Q: The target is a PASTA domain-containing protein from Pseudonocardia: MRTTLVPALVGLDSGEAIALSMEAGVVIVAEREGALAEGGQVVAQVPAAGTQVEAASQVRVAMSGGGGGGGPAVPDPVPPLGPSGAKTVD

The starting minibinder is: MSEKFTVDELVEIFKKQLQNKDQYTPKQIAKMLTVFIKLLQKELEEKEESGADEEEIEELRKKVEKYRKMLVEELEKSQQ

Predicted structure:
């Protein structure tokens, strides 16, 4: 059974996220049906980048850009990780 | 990362990726096919340059051609 590492998808548009996930051998799945088709940018992912998973494991992504401009506030996005990685995460 | 999937693993992974094809537009499916074909083409070129078994090379060429036909079909859908 082959494993791979979940790629860093947050910040990529849908096309870039799809390409990177295929190169890593994982399957991206949007949390909301149709969200990948709407485009936009990945704002969250589960599992986190660098997590070891079995090949073809699902990685759930949340996409920005859906919905109307005047709706209720969405939950706060996960802040972007710093350039050196997550020493402040804990 | 320098990890590398075999041709059979790439095909198996791609089939699992397509199990969710309803979440993608035809343009996105075409992009997935483009990336997948590029990965297979890279493997084909490496095998041709290294002098791998001719039967293995020909089988991979047929796989690439099969998926290129699928790409053309998806591109036609994305343009309608």
């Amino acid at each position: 059974m082959r494993t791979t590492l979940v790629p860093a998808l947050v910040g990529l548009d849908s096309g870039e996220a799809i390409a990177l996930s295929m190169e890593a051998g994982v399957v991206i799945v949007a949390e909301r049906e149709g969200a990948l088709a709407e485009g936009g940018q990945v704002v969250a992912q589960v599992p986190a980048a660098g997590t070891q998973v079995e090949a073809a494991s699902q990685v759930r992504v949340a996409m920005s850009g859906g919905g109307g401009g005047g709706g209720p506030a969405v939950p706060d996005p996960v802040p972007p990780l710093g350039p050196s990685g997550a020493k402040t995460v804990d | 990362m320098s990890e590398k999937f075999t041709v059979d693993e790439l095909v198996e992974i791609f089939k699992k990726q397509l199990q969710n094809k309803d979440q993608y537009t035809p343009k996105q499916i075409a992009k997935m096919l483009t990336v997948f074909i590029k990965l297979l083409q890279k493997e084909l070129e490496e095998k041709e340059e290294s002098g791998a078994d001719e039967e293995e090379i020909e089988e991979l060429r047929k796989k690439v051609e099969k998926y290129r036909k699928m790409l053309v079909e998806e591109l036609e859908k994305s343009q309608q």

A: Every structure and binding effect here is a computational prediction, with no experimental measurement behind it.

Q: The first variant makes two binder swaps, F14M and Y24F. F14 rests on the target's M22, and Y24 on its I18 and L36. Would they be expected to raise or lower binding?

A: Neither; predicted binding is about the same, so the starting design remains the parent. M14 still meets M22, and F24 adds the target's I28. Both replacements are nonpolar, which may be why the pair is tolerated.

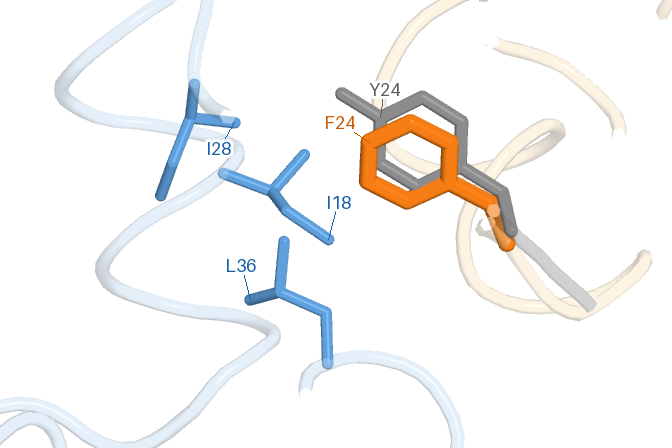
Y24F beside target I18, I28 and L36, with the old side chain gray, the new one orange and target residues blue. Throughout, dashed lines are the polar contacts of just the one model drawn; the text goes by what most predictions agree on, which may be fewer bonds.

Q: In the binder's second helix, K31 touches target G15, and V35 touches A19 and M22. Do K31E and V35A leave predicted binding unchanged?

A: No, it goes down. Both positions keep their partners, though binder M32 leaves M22 as F36 and L39 reach it. Either the reversed charge or the smaller side chain could be responsible.

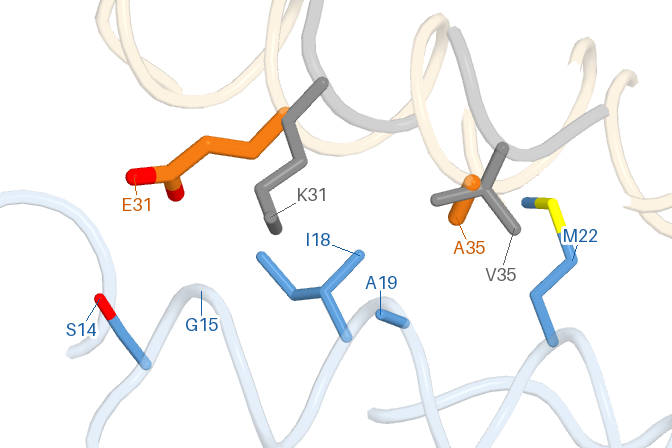
V35A and K31E near target G15, A19 and M22.

Q: Binder F5, in the opening loop, lies against target R2, A24, G25 and A55, while F14 meets M22. Predict the consequence of F5M with F14S.

A: Probably weaker engagement. M5 gains T4 but gives up R2 and A24, S14 hardly reaches M22, and binder K4 loses its backbone hydrogen bond to R2. Removing both rings plausibly costs nonpolar contact.

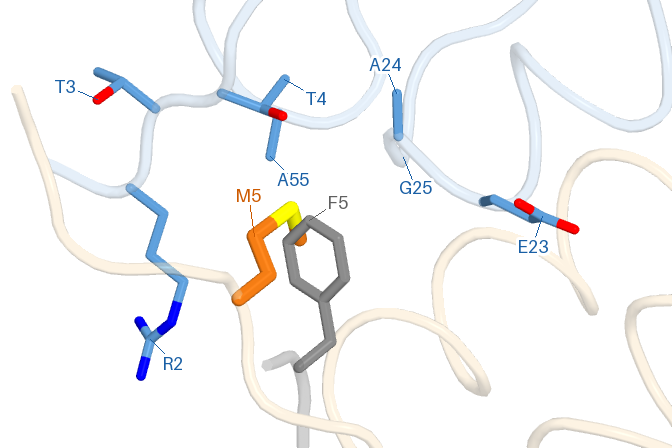
F5M among target R2, T4, A24, G25 and A55.

Q: Binder E9 forms a salt bridge with target R2, which F5 also touches. Tell me whether F5I with E9M affects binding.

A: It seems to: predicted binding weakens. I5 only grazes A24 and G25. M9 contacts R2 and A55 but has no charge to pair with arginine. Either loss could matter.

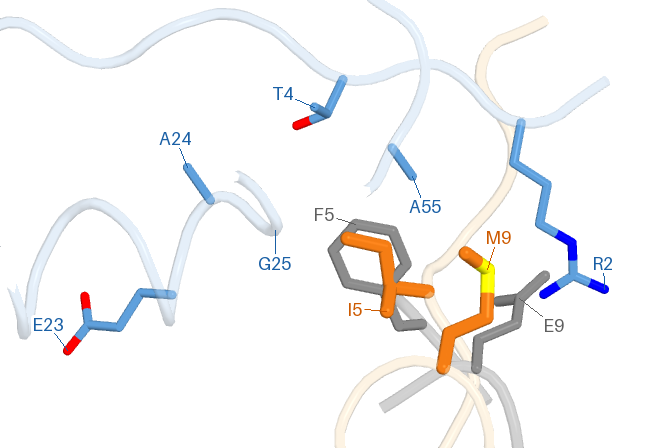
F5I and E9M near target R2, A24, G25 and A55.

Q: Binder Q23 hydrogen-bonds to the backbone of target I28 and touches L36; K31 sits against G15. True or false: a Q23I, K31R variant would outperform the parent.

A: False, it is predicted to underperform. R31 gains a salt bridge to target D13, but I23 lies against G34 instead of its old partners. An isoleucine side chain cannot hydrogen-bond, which may outweigh the new charge pair.

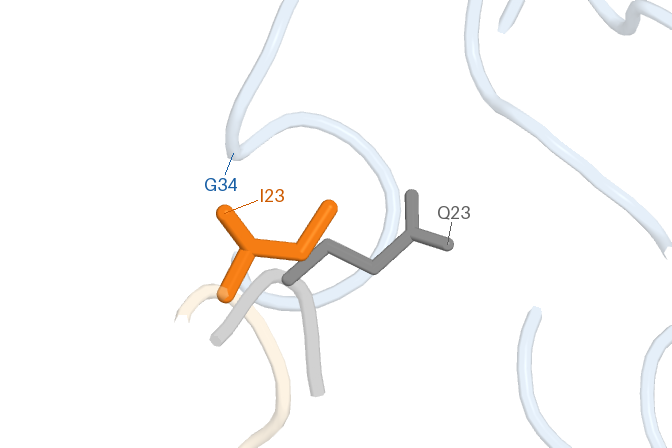
Q23I near target G34, with the old binder laid onto the new pose.

Q: N20, in the binder's first helix, skims target V27, V29 and Q58. How does N20L look for binding?

A: Unremarkable, with predicted binding about level. Leucine also brushes I28, but probably stays too peripheral to bury much surface.

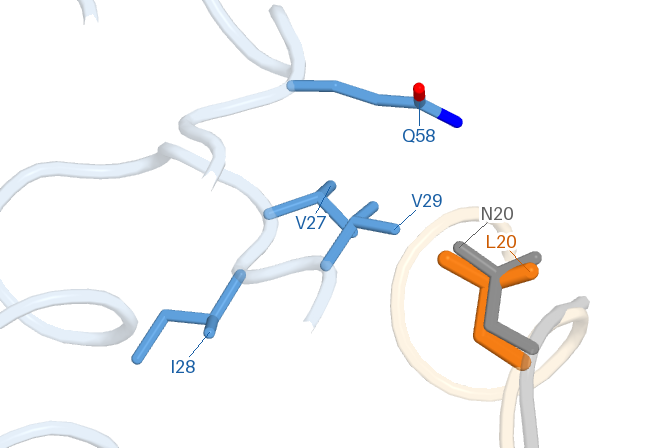
N20L beside target V27, I28, V29 and Q58.

Q: M32, in the binder's second helix, contacts target M22. Would M32L be expected to raise or lower binding?

A: Raise it, most likely, and this variant becomes the parent. L32 spans I18 and M22, while binder I13, F36 and L39 also close in on M22. Branched, less flexible leucine seems to fit this nonpolar face of the target helix more snugly.

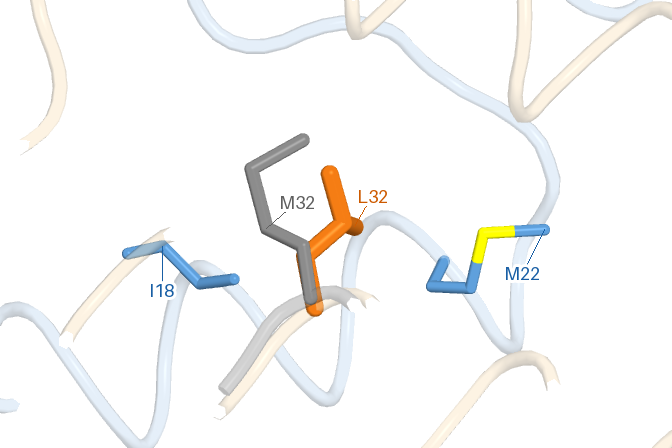
M32L against target I18 and M22.

Q: Binder F5 covers the target patch around A24 and G25, and L10 just grazes M22. Do F5K and L10I leave predicted binding unchanged?

A: No, it falls. K5 finds no lasting partner, and I10 remains marginal. Charged lysine is probably ill suited to covering these small residues, though L10I may contribute.

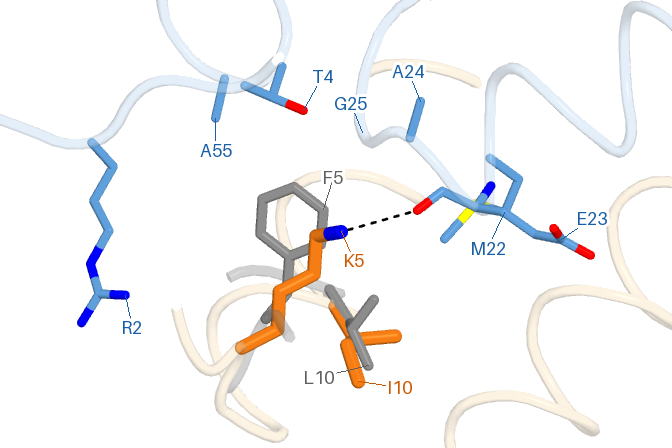
F5K and L10I near target R2, M22, A24 and G25.

Q: E3, in the binder's opening loop, makes a salt bridge with target R2. Predict the consequence of E3R.

A: Probably no real change in engagement. R3 makes only glancing contact with R2, so that salt bridge appears dispensable, perhaps because binder E9 pairs with the same arginine.

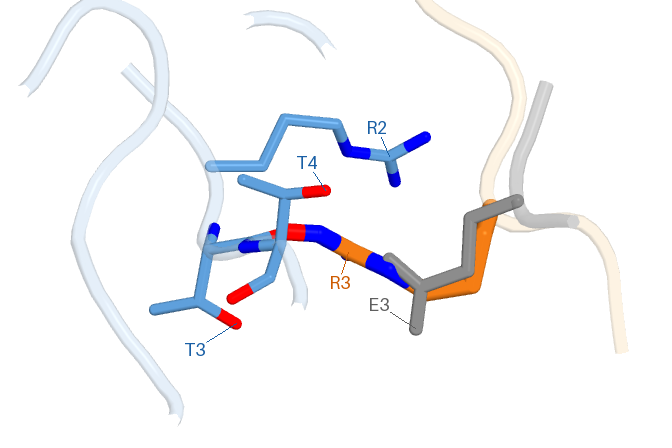
E3R near target R2, T3 and T4.

Q: Binder Q17 hydrogen-bonds to the backbone of target V26 and leans on V27; L39 touches M22. Tell me whether Q17G with L39E affects binding.

A: It seems to: modelled binding weakens. Glycine loses the hydrogen bond, E39 puts negative charge near target E23, and binder Q23 lets go of I28 and L36. Lost anchoring and repulsion are both plausible causes.

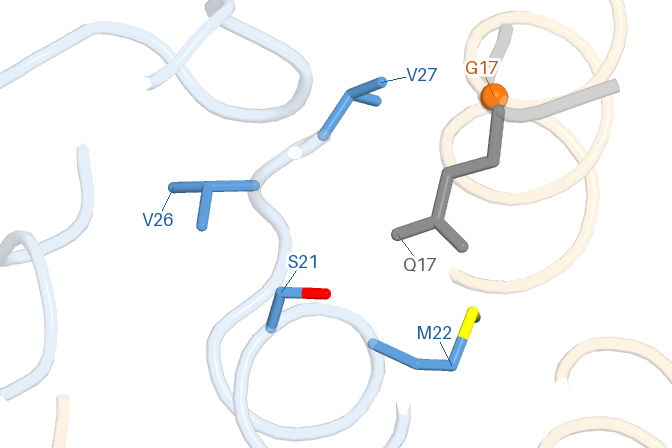
Q17G beside target S21, M22, V26 and V27.

Q: Binder L10 has only faint contact with target M22. True or false: L10F would outperform the parent.

A: False, it is expected to underperform. F10 does settle against M22, but binder Q23 loses its hydrogen bond to I28. The bulky ring may shift how the helix sits, so added local contact need not help overall.

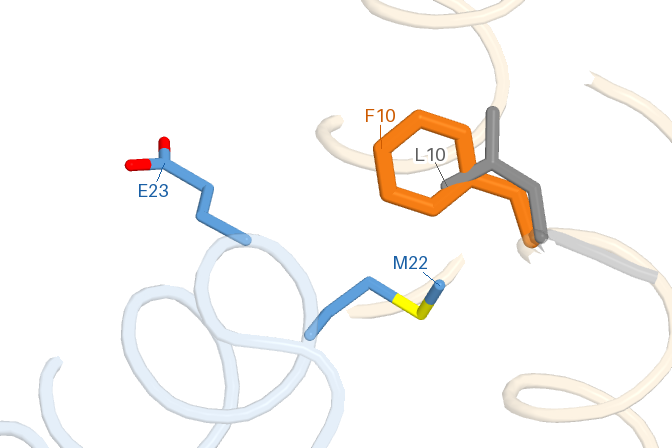
L10F near target M22 and E23.

Q: Binder F36 presses on target M22, which L10 skims. How does L10V with F36L look?

A: Poor; predicted binding deteriorates. Both smaller side chains scarcely reach M22, and binder L39 loses it too. The nonpolar cluster around that methionine probably loosens.

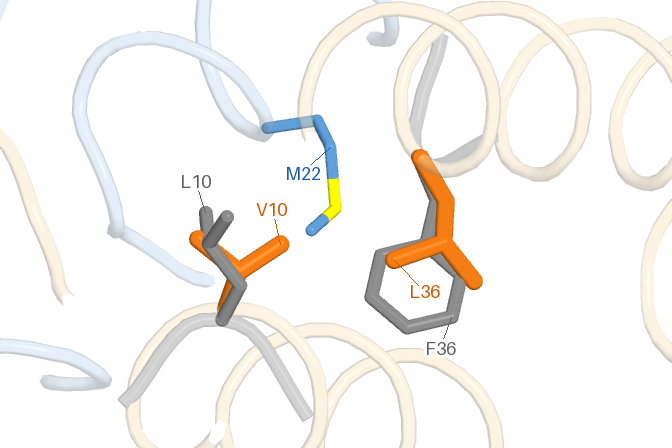
F36L and L10V around target M22.

Q: Binder S2 has no lasting target contact, and E3 pairs with target R2. Would S2F with E3P be expected to raise or lower binding?

A: Raise it, most likely, and both swaps carry forward. F2 nestles against P7, L20, E23 and A24, while P3 lies on R2 and T4. The ring probably buries unused nonpolar surface and proline may stiffen the loop, but their shares can't be separated.

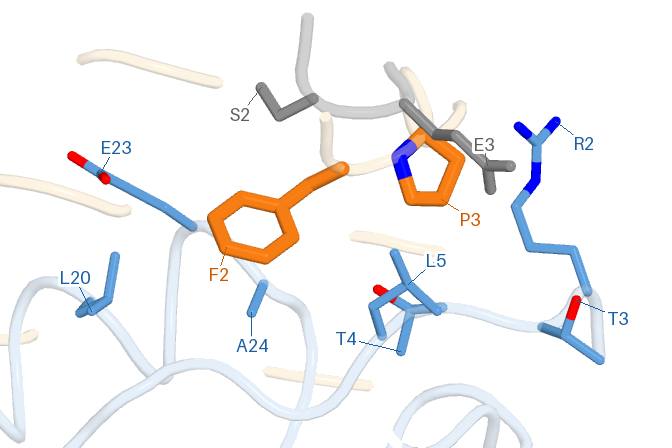
S2F and E3P near target R2, T4, L20, E23 and A24.

Q: In this parent, K31 brushes target G15 and A19, and L32 bridges I18 and M22. Do K31F and L32K leave predicted binding unchanged?

A: No, it drops sharply. F31 contacts G15, I18 and A19, and K32 keeps leucine's partners, but binder Q23 loses I28 and L36. A charge in the nonpolar patch is probably costly, and the ring may be too.

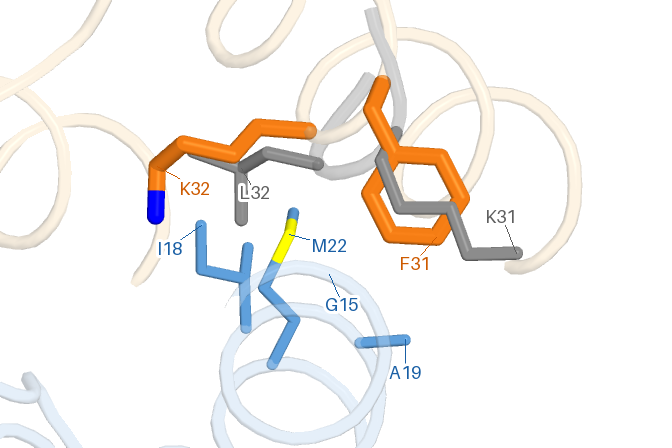
K31F and L32K against target G15, I18, A19 and M22.

Q: Binder F5 still touches target R2, A24, G25 and A55. Predict the consequence of F5M alone.

A: Probably weaker engagement. M5 retains only G25. With the swap isolated, the likely explanation is that a flexible chain cannot cover this patch as phenylalanine's flat ring does.

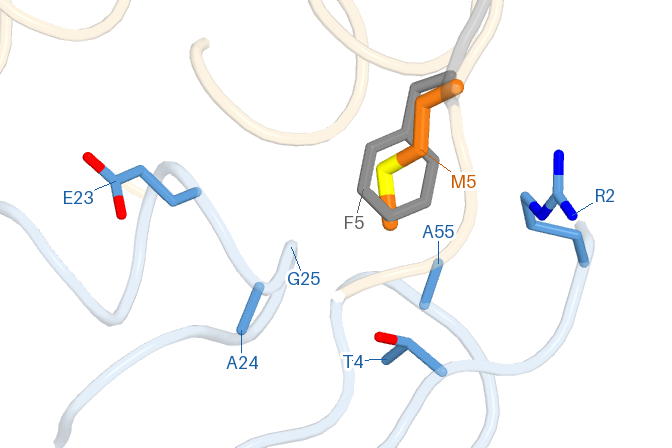
F5M near target R2, A24, G25 and A55.

Q: Binder K4 makes a backbone hydrogen bond to target R2. Tell me whether K4Q affects binding.

A: It doesn't appear to in the predictions. Q4 keeps the bond, which presumably depends little on the side chain.

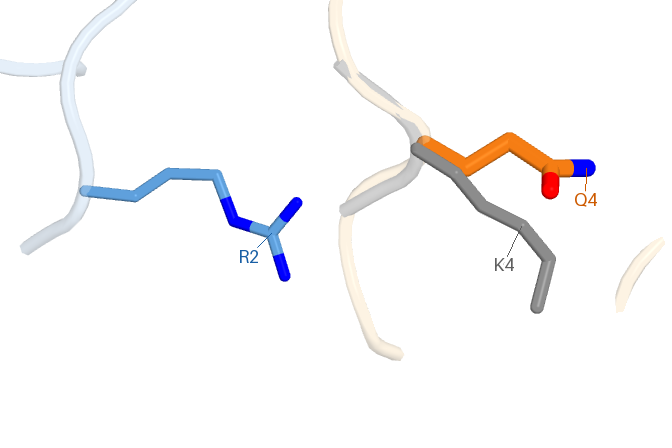
K4Q beside target R2.

Q: Binder F5 sits on the target's A24 and G25 patch, and L32 on I18 and M22. True or false: F5W with L32M would outperform the parent.

A: False, it is predicted to fall far short. W5 keeps phenylalanine's partners and adds T4, but binder E9 loses close contact with M1 and R2, and M32 misses I18. Tryptophan may crowd the site, compounding the reversal of an earlier gain.

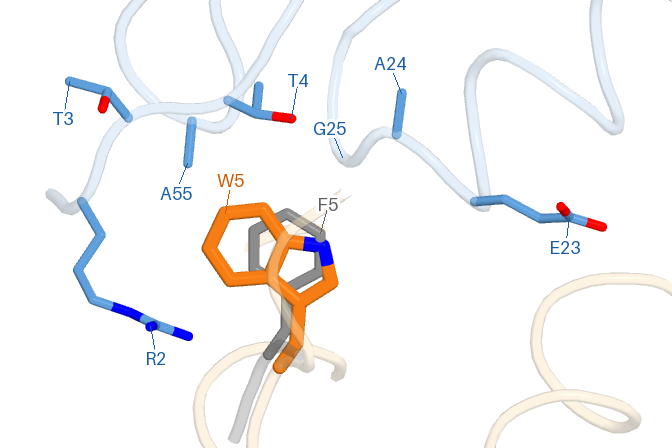
F5W among target R2, T4, A24, G25 and A55.

Q: In the loop after the binder's first helix, Y24 touches target I18 and L36, and T25 touches A37. How does Y24F with T25I look?

A: Promising: predicted binding improves, making this the parent. F24 contacts I18 and I28, I25 stays on A37, and binder Q17 gains a hydrogen bond to I28's backbone. Shedding hydroxyls may suit these nonpolar partners. Y24F tied earlier alongside F14M, but neither swap is isolated.

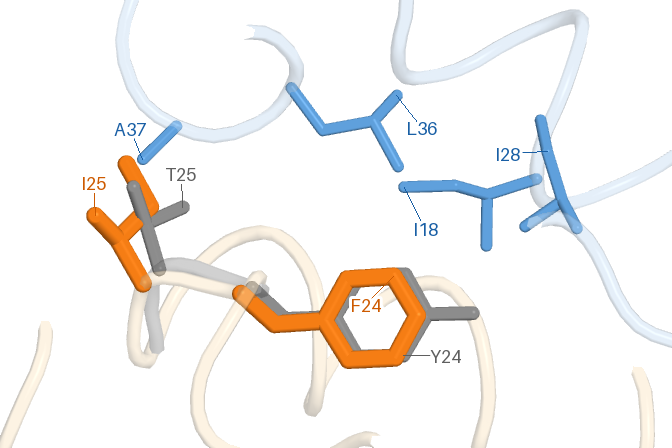
Y24F and T25I near target I18, I28, L36 and A37.

Q: Binder K31 lies against target G15 and A19, while K77, in the third helix, has no steady partner. Would K31F with K77R be expected to raise or lower binding?

A: Lower it, most likely, and by a lot. F31 keeps only G15, and R77 stays clear of the target. Both K31F variants fare very badly, casting suspicion on the ring, though the contacts don't explain so large a drop.

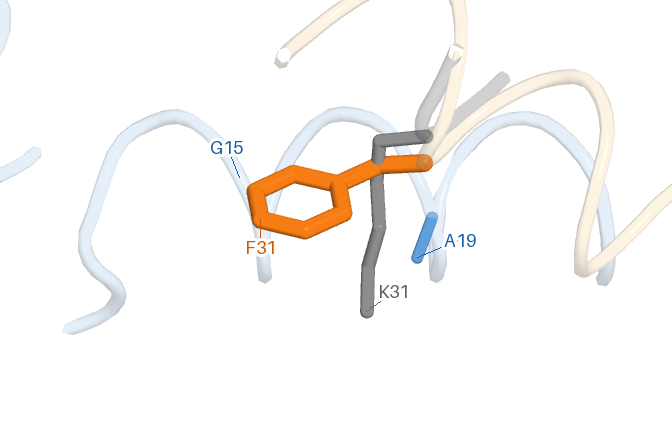
K31F beside target G15 and A19.

Q: Which design is best overall?

A: The one carrying S2F, E3P, Y24F, T25I and M32L. It has a confidently modelled interface and is predicted to bind far better than the start: MFPKFTVDELVEIFKKQLQNKDQFIPKQIAKLLTVFIKLLQKELEEKEESGADEEEIEELRKKVEKYRKMLVEELEKSQQ

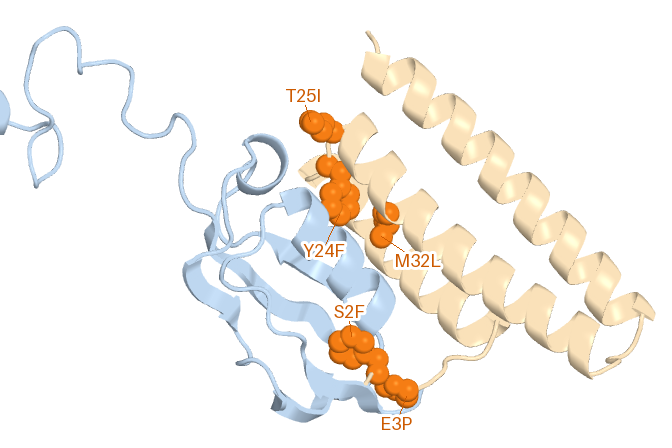
The final complex, with the target pale blue, the binder pale orange and changed side chains as orange spheres.

Q: What does this target want from a binder?

A: The predictions favor nonpolar cover for the target's I18 and M22, centered on binder L32 and supported by I13, F14, V35, F36 and L39. In the opening loop, they favor phenylalanine at position 5, over target A24 and G25, and the F2 and P3 pair, reaching P7, L20 and T4. Nonpolar F24 and I25 together suit target I18, I28 and A37.

Polar contacts complete the modelled interface: binder Q17, Q23 and Q28 hydrogen-bond to the target's backbone, and E9 pairs with target R2. Positions 4 and 20 appear more forgiving.

Every variant replacing binder F5, L10 or K31 is predicted to bind worse, although most carry a second swap. The predictions also argue against charge at 32 or 39, shrinking the side chains around target M22, and giving up the hydrogen bonds of binder Q17 and Q23.